Side-chain swaps in a nanobody modelled against RNA polymerase subunit Rpo7

Target, DNA-directed RNA polymerase subunit Rpo7 from the Stenosarchaea group: MYKRVRLTDTVEVPPKHLADVSNERVKALLQDKLEGRMDEDVGSVVSVIDVHDIGEGAVLPNRPGVYYEAEFDALTYDPDMQEVIDGTVVETVEFGAFVGIGPVDGLLHVSQITDEYLTFDGANQQLASSDSDKTLGVDDAVRARIVTKSIDERNPRDSKIGLTAKQPGLGKHEWLESEQRRREQQGESVEEAN

Starting binder, a nanobody (VHH) of 118 residues: EVQLVESGGGLVQPGGSLRLSCTASGMLSNVRAMGWYRQAPGNQRELAATITSLDYLDYADSVKGRFTISRDKNTVYLQMNSLKPEDTAVYYCHLLRRSRSGRYLNYWGQGTQVTVSS

Modelled complex:
Amino acid sequence: MYKRVRLTDTVEVPPKHLADVSNERVKALLQDKLEGRMDEDVGSVVSVIDVHDIGEGAVLPNRPGVYYEAEFDALTYDPDMQEVIDGTVVETVEFGAFVGIGPVDGLLHVSQITDEYLTFDGANQQLASSDSDKTLGVDDAVRARIVTKSIDERNPRDSKIGLTAKQPGLGKHEWLESEQRRREQQGESVEEAN
Amino acid sequence: EVQLVESGGGLVQPGGSLRLSCTASGMLSNVRAMGWYRQAPGNQRELAATITSLDYLDYADSVKGRFTISRDKNTVYLQMNSLKPEDTAVYYCHLLRRSRSGRYLNYWGQGTQVTVSS
């Protein structure tokens, strides 16, 4: 679910920018800090929109910049359980694939990708079947369902949005198109025999 | 490296209409949102309208019901109706994409002037 929300957060303004602590500067720092990150309470921060207020600066030990509290608007996205969404593979690892699903990443475990046995090919950065020519690699488009959700605010890669592509109508887009053609050919062939 | 090319700005009388367009080219993987910001003289740049990768529409309160954002592939449109003098600004196309490293990257067009005056 997308929402526009009013948030408060802090940013460190580096020494080179302390003469120019403007709303535009603070917005850029907030964007760099927050956009693409997840928060347990509001979900993923998609876009920092407008900065409304900048508080007083504070210095922290062993930090060279000044910390400012800012009040701003943000567009957020909180993923829905059981939602079917199209995504793009952003990384492959031995146990599966990380898939960008809208503004968040999910894990598509190797056992949830397809019925075929897949092995990781680190040299080509892909998961490959030994039983067919199916592969799943970076930049591949997939259709998946959100089946588990646990958001890690500090480290988005540790967030536990679990995906499955092992249900009818789910999987790599390429495989779905091929399956549709095969079913049409199979049905057409049966009709001709009759 | 994303390039944004705006068109459609101009001079119009109050109550008139304009349609802005913006075409994106270059590195367009993982686009999260496209939209329009505007900046009047002496003001900060502020949101007018945005459309997300999941087709969620977000409008500034000042333009709701008068502006309509839409998208066709890599082109975003802003239909501006019932224009008021306070809509006078430079309108900037905005694109937000996610890099492979997970960073969100913000891109801006050169801007197109919209002037609403009698």
């Amino acid at each position: 679910m997308y929402k526009r929300v009013r948030l408060t957060d802090t940013v460190e303004v580096p020494p080179k920018h302390l003469a120019d602590v403007s709303n535009e500067r603070v917005k850029a720092l907030l964007q760099d800090k927050l956009e693409g990150r997840m928060d347990e309470d509001v979900g993923s921060v998609v876009s920092v929109i407008d900065v409304h207020d900048i508080g007083e600066g504070a210095v922290l030990p062993n930090r060279p910049g000044v910390y400012y509290e800012a009040e701003f608007d943000a567009l957020t996205y909180d993923p829905d359980m059981q939602e079917v969404i199209d995504g793009t593979v952003v990384e492959t690892v031995e146990f599966g694939a990380f898939v960008g699903i809208g503004p968040v990443d999910g894990l598509l475990h190797v056992s949830q990708i397809t019925d075929e046995y897949l092995t990781f090919d680190g040299a080509n950065q892909q998961l490959a079947s030994s039983d067919s020519d199916k592969t799943l690699g970076v930049d591949d488009a997939v259709r998946a369902r959100i089946v588990t959700k646990s958001i890690d605010e500090r480290n988005p890669r540790d967030s536990k949005i679990g995906l499955t592509a092992k249900q009818p109508g789910l999987g790599k887009h390429e495989w779905l198109e091929s399956e549709q053609r095969r079913r049409e050919q199979q049905g057409e062939s049966v009709e001709e025999a009759n | 490296e994303v390039q944004l090319v705006e068109s459609g700005g101009g001079l119009v009388q109050p109550g008139g209409s304009l349609r802005l367009s913006c075409t994106a080219s270059g590195m367009l993987s993982n686009v999260r949102a496209m939209g329009w910001y505007r900046q009047a003289p002496g003001n900060q740049r502020e949101l007018a309208a945005t459309i997300t990768s999941l087709d969620y529409l977000d409008y500034a309160d000042s333009v709701k019901g008068r502006f309509t954002i839409s998208r066709d592939k890599n082109t975003v449109y802003l239909q501006m109706n019932s224009l008021k003098p306070e809509d006078t600004a430079v309108y900037y196309c905005h694109l937000l994409r996610r890099s492979r490293s997970g960073r969100y990257l913000n891109y801006w067009g050169q801007g197109t002037q919209v002037t609403v005056s009698s």

The site spans target strand residues including Y2, R4, V46, I49, L75, Y77 and D105, loop residues E35, G102 and P103, and helix residues N23 and Q31. In the starting model, the binder's CDR2 lies against Y2 and R4, CDR1 meets G102 and P103, and CDR3 covers E35, V46 and D105. Framework residues reach N23 and I49.

Nothing here has been made or assayed, so every structure and binding effect is a prediction. Residues are numbered sequentially along each chain, not by an antibody scheme. Swaps always refer to the binder. Each mutant is built on and compared with the reference, meaning the best design up to that point.

Mutant 1. L96I has higher predicted affinity for the target than the starting reference. In CDR3, L96 packs against target V46, whereas I96 rests on the adjacent S47. Binder Q44 also loses its hydrogen bond to the backbone of target V51. The contacts alone do not explain the gain, though isoleucine branches closer to the backbone and may fit better against this target strand. L96I is carried forward.

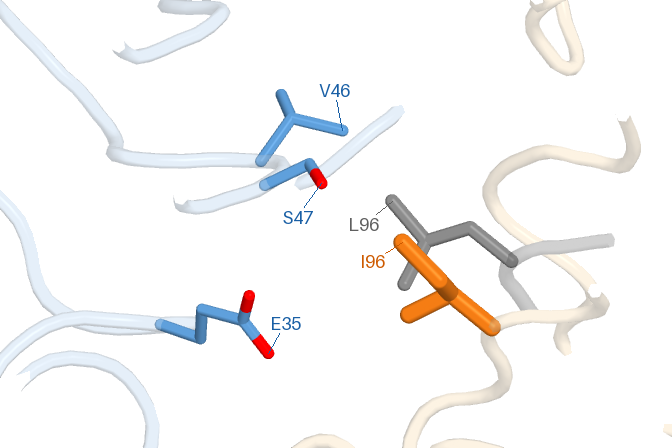
L96I near target E35, V46 and S47, with the old side chain in gray, the new one in orange and target residues in blue. Throughout, dashed lines are the polar contacts of just the one model drawn; the description keeps to bonds found in a majority of the models.

Mutant 2. Relative to the reference, Y104F is predicted to bind about the same. CDR3 residue Y104 lies against target E35, G36 and V46, and hydrogen-bonds to the backbone of target P103. Phenylalanine keeps the packing and replaces the bond with a nonpolar contact to P103. The ring seems to matter more here than its hydroxyl. The reference keeps Y104.

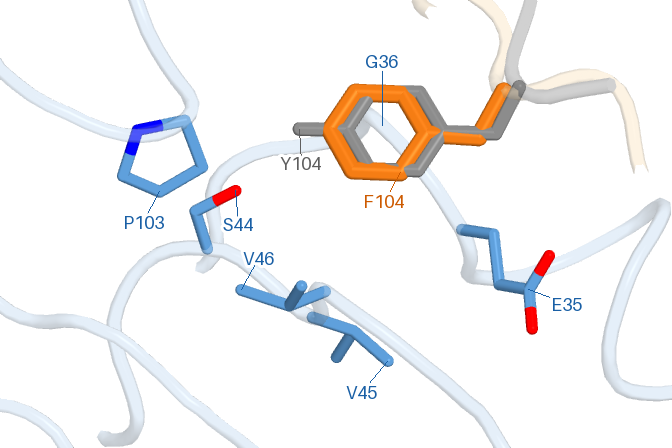
Y104F beside target E35, G36, V46 and P103.

Mutant 3. Against the reference, D58K+Y104L is predicted to make a far poorer binder. The nanobody settles into a different pose. CDR2 residue D58 had formed a salt bridge with target R4, but K58 lies against target F95 and V110. Binder L104 leaves the patch around target V46 for E91 and F98. A positive charge facing R4 and the loss of the aromatic ring could each unsettle the original pose, and this pair cannot separate them. Neither swap is kept.

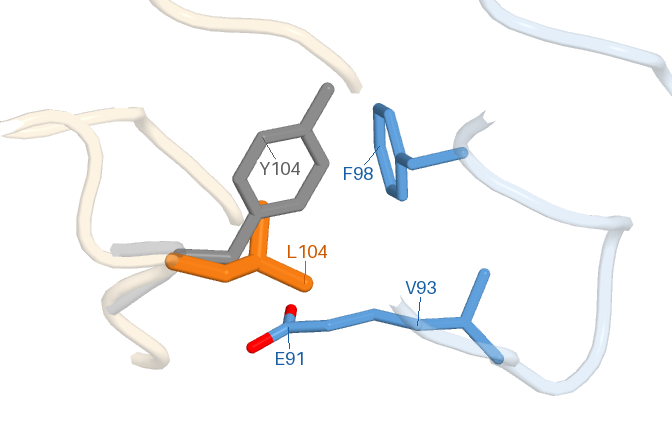
Y104L near target E91, V93 and F98, with the old binder laid onto the new pose.

Mutant 4. For R32Q+D58L, computed affinity rises above the reference. In CDR1, Q32 keeps the hydrogen bond that arginine made to the backbone of target G102, but no longer packs against G102 and P103. L58 exchanges the salt bridge with target R4 for packing on that residue, and binder I96 eases away from target S47. Arginine has a hydrocarbon stem that leucine can lie along, and a neutral glutamine may supply the backbone bond without the cost of partly burying a charge. Either swap could account for the gain, and both enter the reference.

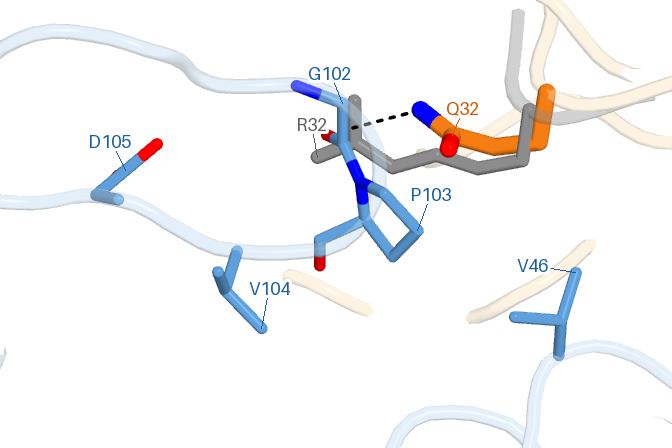
R32Q beside target G102, P103 and D105.

Mutant 5. L58P+Y59H likely disfavors complex formation in the model, compared with the reference. P58 gives up the packing on target R4 and only grazes L75. H59 makes a backbone hydrogen bond to R4, which Y59 had hardly reached. Binder Q32 takes over from T52 in bonding to target Y2 and gains contact with P103, while T52 meets target L75. Binder L54 leaves target Y77, and the salt bridge from binder R98 to target D105 breaks. Proline's constrained backbone may distort CDR2, though histidine's share is unknown. The pair is dropped.

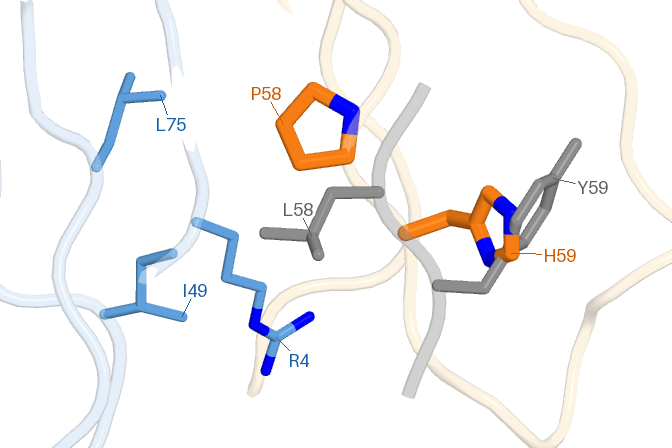
L58P+Y59H near target R4, I49 and L75.

Mutant 6. With Q32R+Y104F present, the binder's hold on the target is predicted to loosen. R32 keeps the backbone bond to target G102 and again packs against G102 and P103. F104 stays on target E35, G36 and V46 without the hydrogen bond to P103, and binder L58 picks up target L75. Since Y104F alone was neutral in an earlier background, suspicion falls on the returning arginine, despite its added packing. The reference is unchanged.

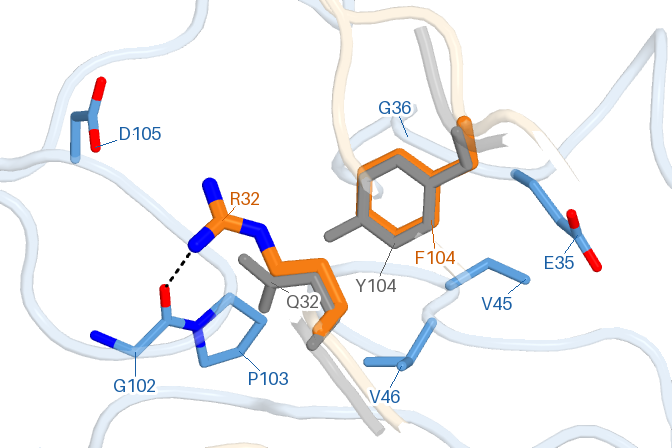
Q32R+Y104F among target E35, G36, V46, G102 and P103.

Mutant 7. Y56F has a predicted affinity similar to that of the reference. In CDR2, either ring packs against target Y2 and L75. That aromatic and aliphatic surface apparently has little use for the hydroxyl. With nothing gained, Y56 stays.

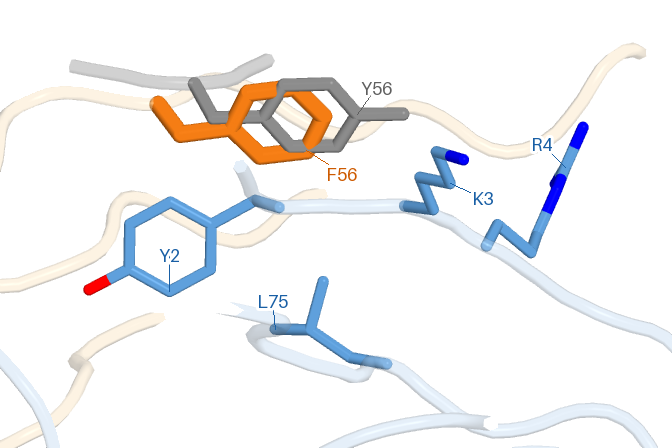
Y56F beside target Y2 and L75.

Mutant 8. Relative to the reference, L54G+Y56L is expected to bind far worse. CDR2 residue L54 had packed against target Y2, Y77 and G102, while glycine only brushes Y2. L56 still meets Y2 but trades target L75 for K3. Binder Q32 and S53 now hydrogen-bond to Y2 in place of T52, which gains contact with L75. Q32 loses its bond to target G102, and binder Q44 its packing on target N23. The new polar contacts probably cannot repay the lost nonpolar cover around Y2, and glycine may also loosen the loop. The swaps share the blame, and both are discarded.

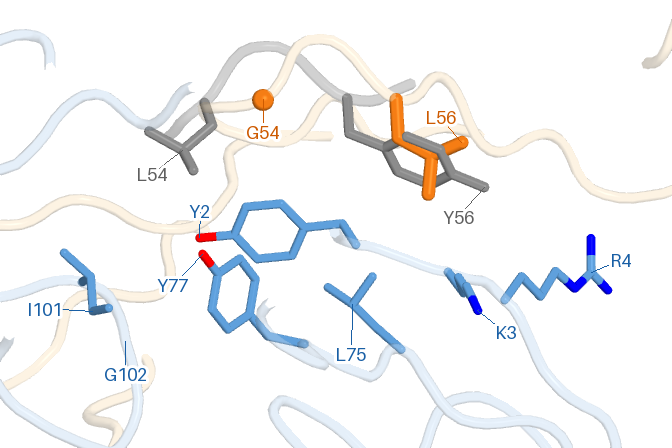
L54G+Y56L near target Y2, K3, L75, Y77 and G102.

Mutant 9. Against the reference, I96V is predicted to leave binding essentially unchanged. By now I96 makes only glancing contact with target V46 and S47, and valine just grazes V46. Both are nonpolar and branched at the beta carbon, which may count for more here than reach. I96 is retained.

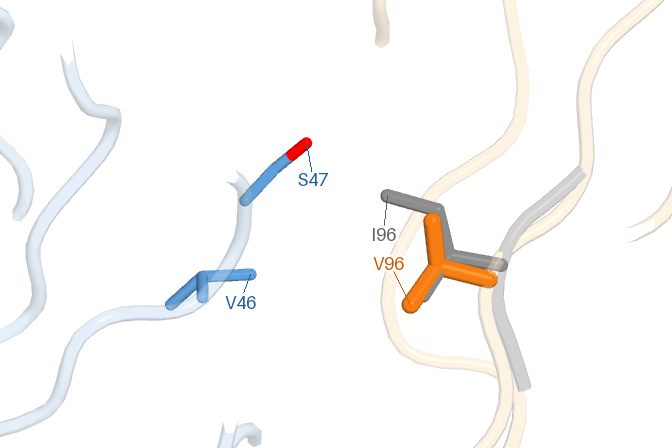
I96V near target V46 and S47.

Mutant 10. For T52N+Y59K, modelled affinity falls below the reference. The binder takes up another pose. T52 had both packed against and hydrogen-bonded to target Y2, whereas N52 sits loosely near target L107 and H109. Y59 was only marginally in contact with target R4, and K59 has no lasting partner. Asparagine may fit poorly beside Y2, or lysine may be unwelcome near the positive R4. Neither is carried forward.

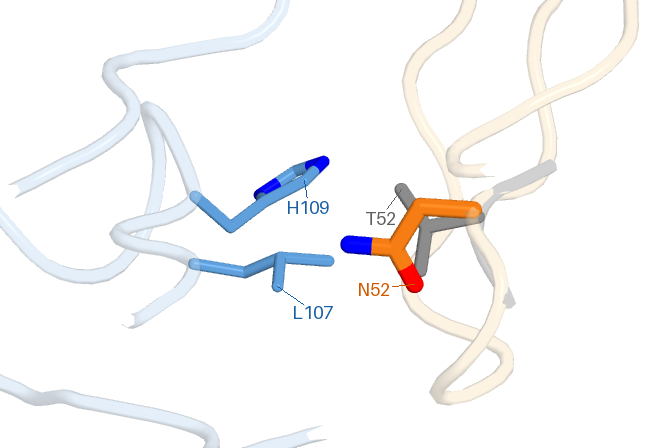
T52N near target L107 and H109, with the old binder laid onto the new pose.

Mutant 11. L58R+I96T is predicted to strongly disfavor complex formation relative to the reference. The model finds no reliable placement for the binder, so no new contacts can be read. Arginine would replace leucine's packing on target R4 with a like charge, as lysine would have in mutant 3. Threonine keeps the branching at 96 but brings a hydroxyl toward target V46. Either could be responsible, and both are set aside.

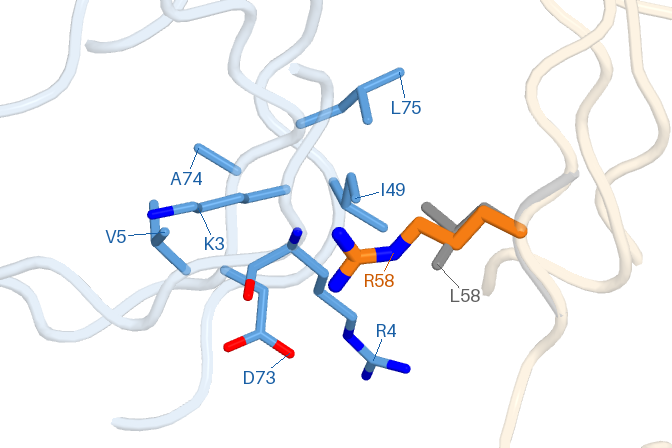
L58R near target R4, I49 and L75, with the mutant laid onto the earlier design's pose.

Mutant 12. With L58A+N106A present, the binder's hold is expected to loosen greatly. Again the pose is too uncertain to interpret. The swaps remove the leucine that lies on target R4 and the CDR3 amide that hydrogen-bonds to target E35. Trimming separate parts of the interface at once may leave too little to anchor it, but the cost of each is unresolved. The reference stands.

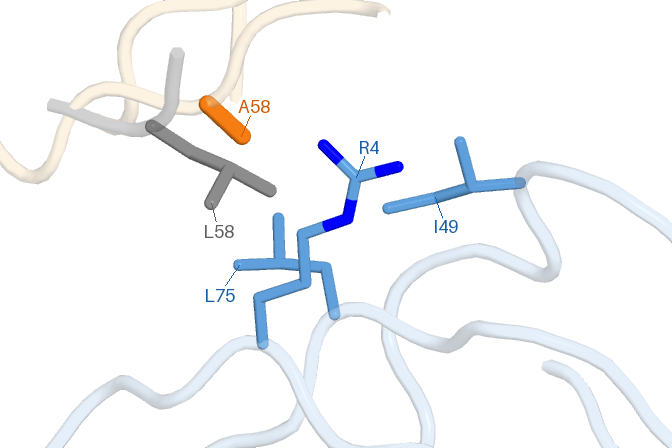
L58A near target R4, I49 and L75.

Mutant 13. G102L gives a predicted affinity close to that of the reference. The binder's G102, in CDR3, only skims target G36, while leucine reaches target P156 and R157. Binder Q32 adds packing on target P103, S53 replaces T52 as the hydrogen-bond partner of target Y2, and Y104 moves its bond from target P103 to S44. These exchanges may cancel, or the new patch may simply offer little. Glycine stays.

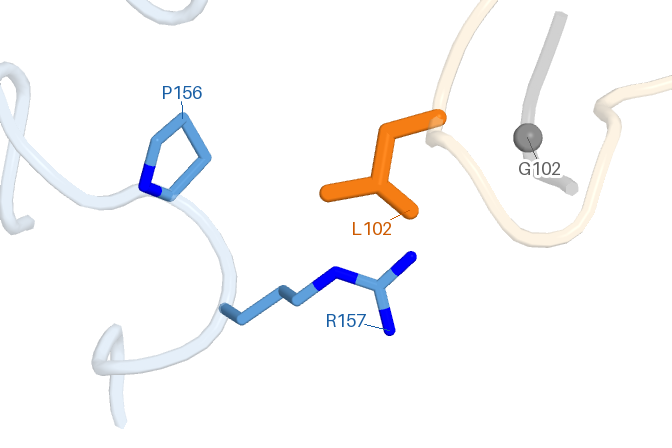
Binder swap G102L beside target P156 and R157.

Mutant 14. Relative to the reference, Q32T+I96D is predicted to bind much worse. The shorter T32 loses the backbone bond to target G102 and hardly reaches that loop. D96 makes only faint contact with target V46, a nonpolar neighbor that cannot compensate a charge. Binder Q44 also stops packing on target N23, and N106 loses its bond to target E35. Both swaps are plausible causes, and neither is kept.

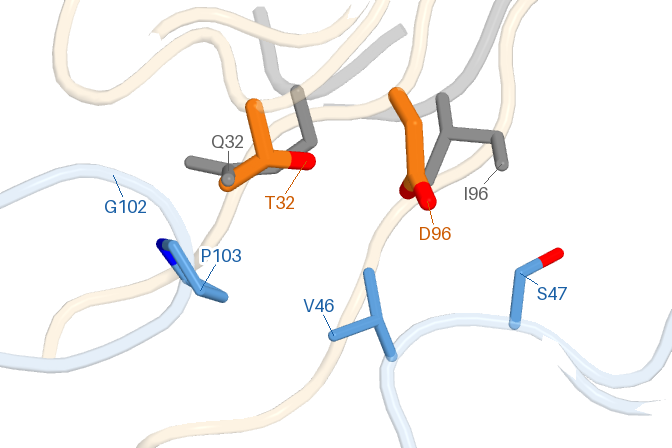
Q32T+I96D near target V46, S47, G102 and P103.

Mutant 15. Against the reference, T52V is predicted to give a far poorer binder. Valine has nearly threonine's shape and packs against target Y2 and L75, but cannot hydrogen-bond to Y2. Binder L54 comes off target Y2 and Y77, and Y104 loses its bond to target P103, although R98 gains packing there. As the only swap, it points to the T52 hydroxyl as important, perhaps in positioning CDR2. Mutant 13 did without this bond, but kept the threonine and had S53 to take over. T52 stays.

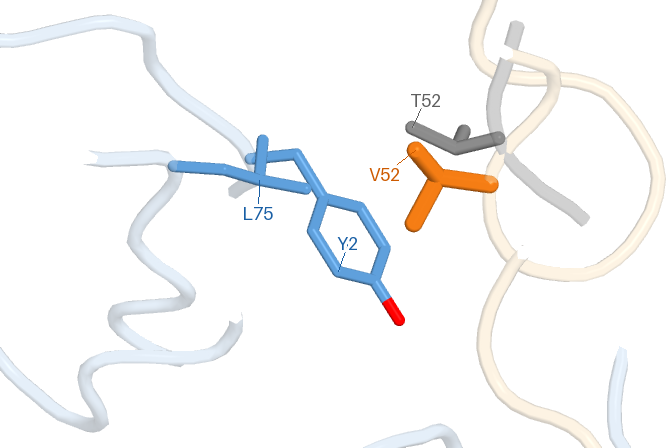
T52V beside target Y2 and L75.

Mutant 16. For S101N+Y104F, computed affinity rises over the reference. CDR3 position 101 has no persistent target contact as either serine or asparagine. F104 keeps target E35, G36 and V46, and packs on P103 in place of the hydrogen bond. Binder Q32 also gains packing on P103, and L54 extends to target I85. Y104F was neutral alone in an earlier background, so asparagine may help indirectly by shaping the loop, but neither swap is isolated on this reference. Both are kept.

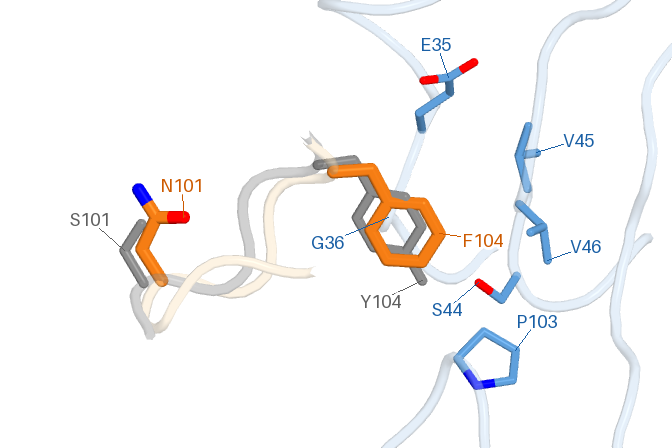
S101N+Y104F, with target E35, G36, V46 and P103 drawn.

The best design overall is mutant 16, which carries R32Q+D58L+L96I+S101N+Y104F. It is predicted to bind far better than the start, and its interface is modelled with confidence.

Final sequence: EVQLVESGGGLVQPGGSLRLSCTASGMLSNVQAMGWYRQAPGNQRELAATITSLDYLLYADSVKGRFTISRDKNTVYLQMNSLKPEDTAVYYCHLIRRSRNGRFLNYWGQGTQVTVSS

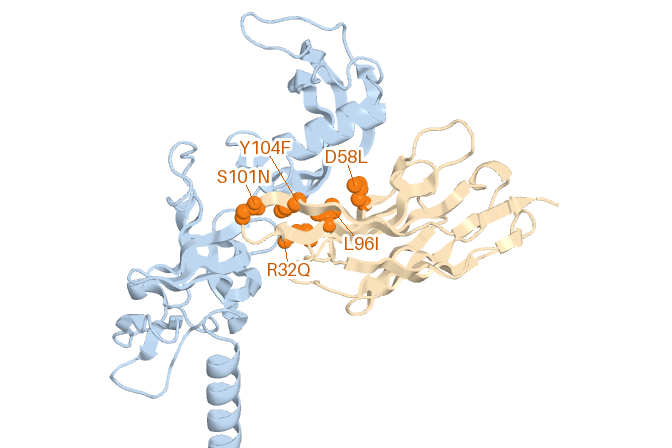
The final complex, with the target in pale blue, the binder in pale orange and side chains that differ from the start as orange spheres.

For this target, the predictions favor a mostly nonpolar CDR2 face with a well-placed hydroxyl. Binder T52 bonds to target Y2, L54 covers Y2, Y77 and I85, and a tyrosine or phenylalanine at 56 lies on Y2 and L75. Leucine at binder 58 packs along target R4, although that position was only ever changed alongside another.

Across the rest of the site, the models favor glutamine at binder 32 to reach the backbone of target G102, an aromatic ring at binder 104 over target E35, G36, V46 and P103, and isoleucine or valine at binder 96. The final interface also retains binder R98 paired with target D105, N106 with target E35, and framework Q44 and L47 against target N23 and I49. None of those binder residues was varied alone.

The clearest swap to avoid is T52V. On the weaker evidence of paired swaps, the predictions also disfavor positive charge near target R4, proline or alanine at binder 58, arginine or threonine at 32, polar or charged residues at 96, and stripping bulk from 54, 56, 104 or 106. Added contacts do not by themselves improve predicted binding, as leucine at binder 102 shows.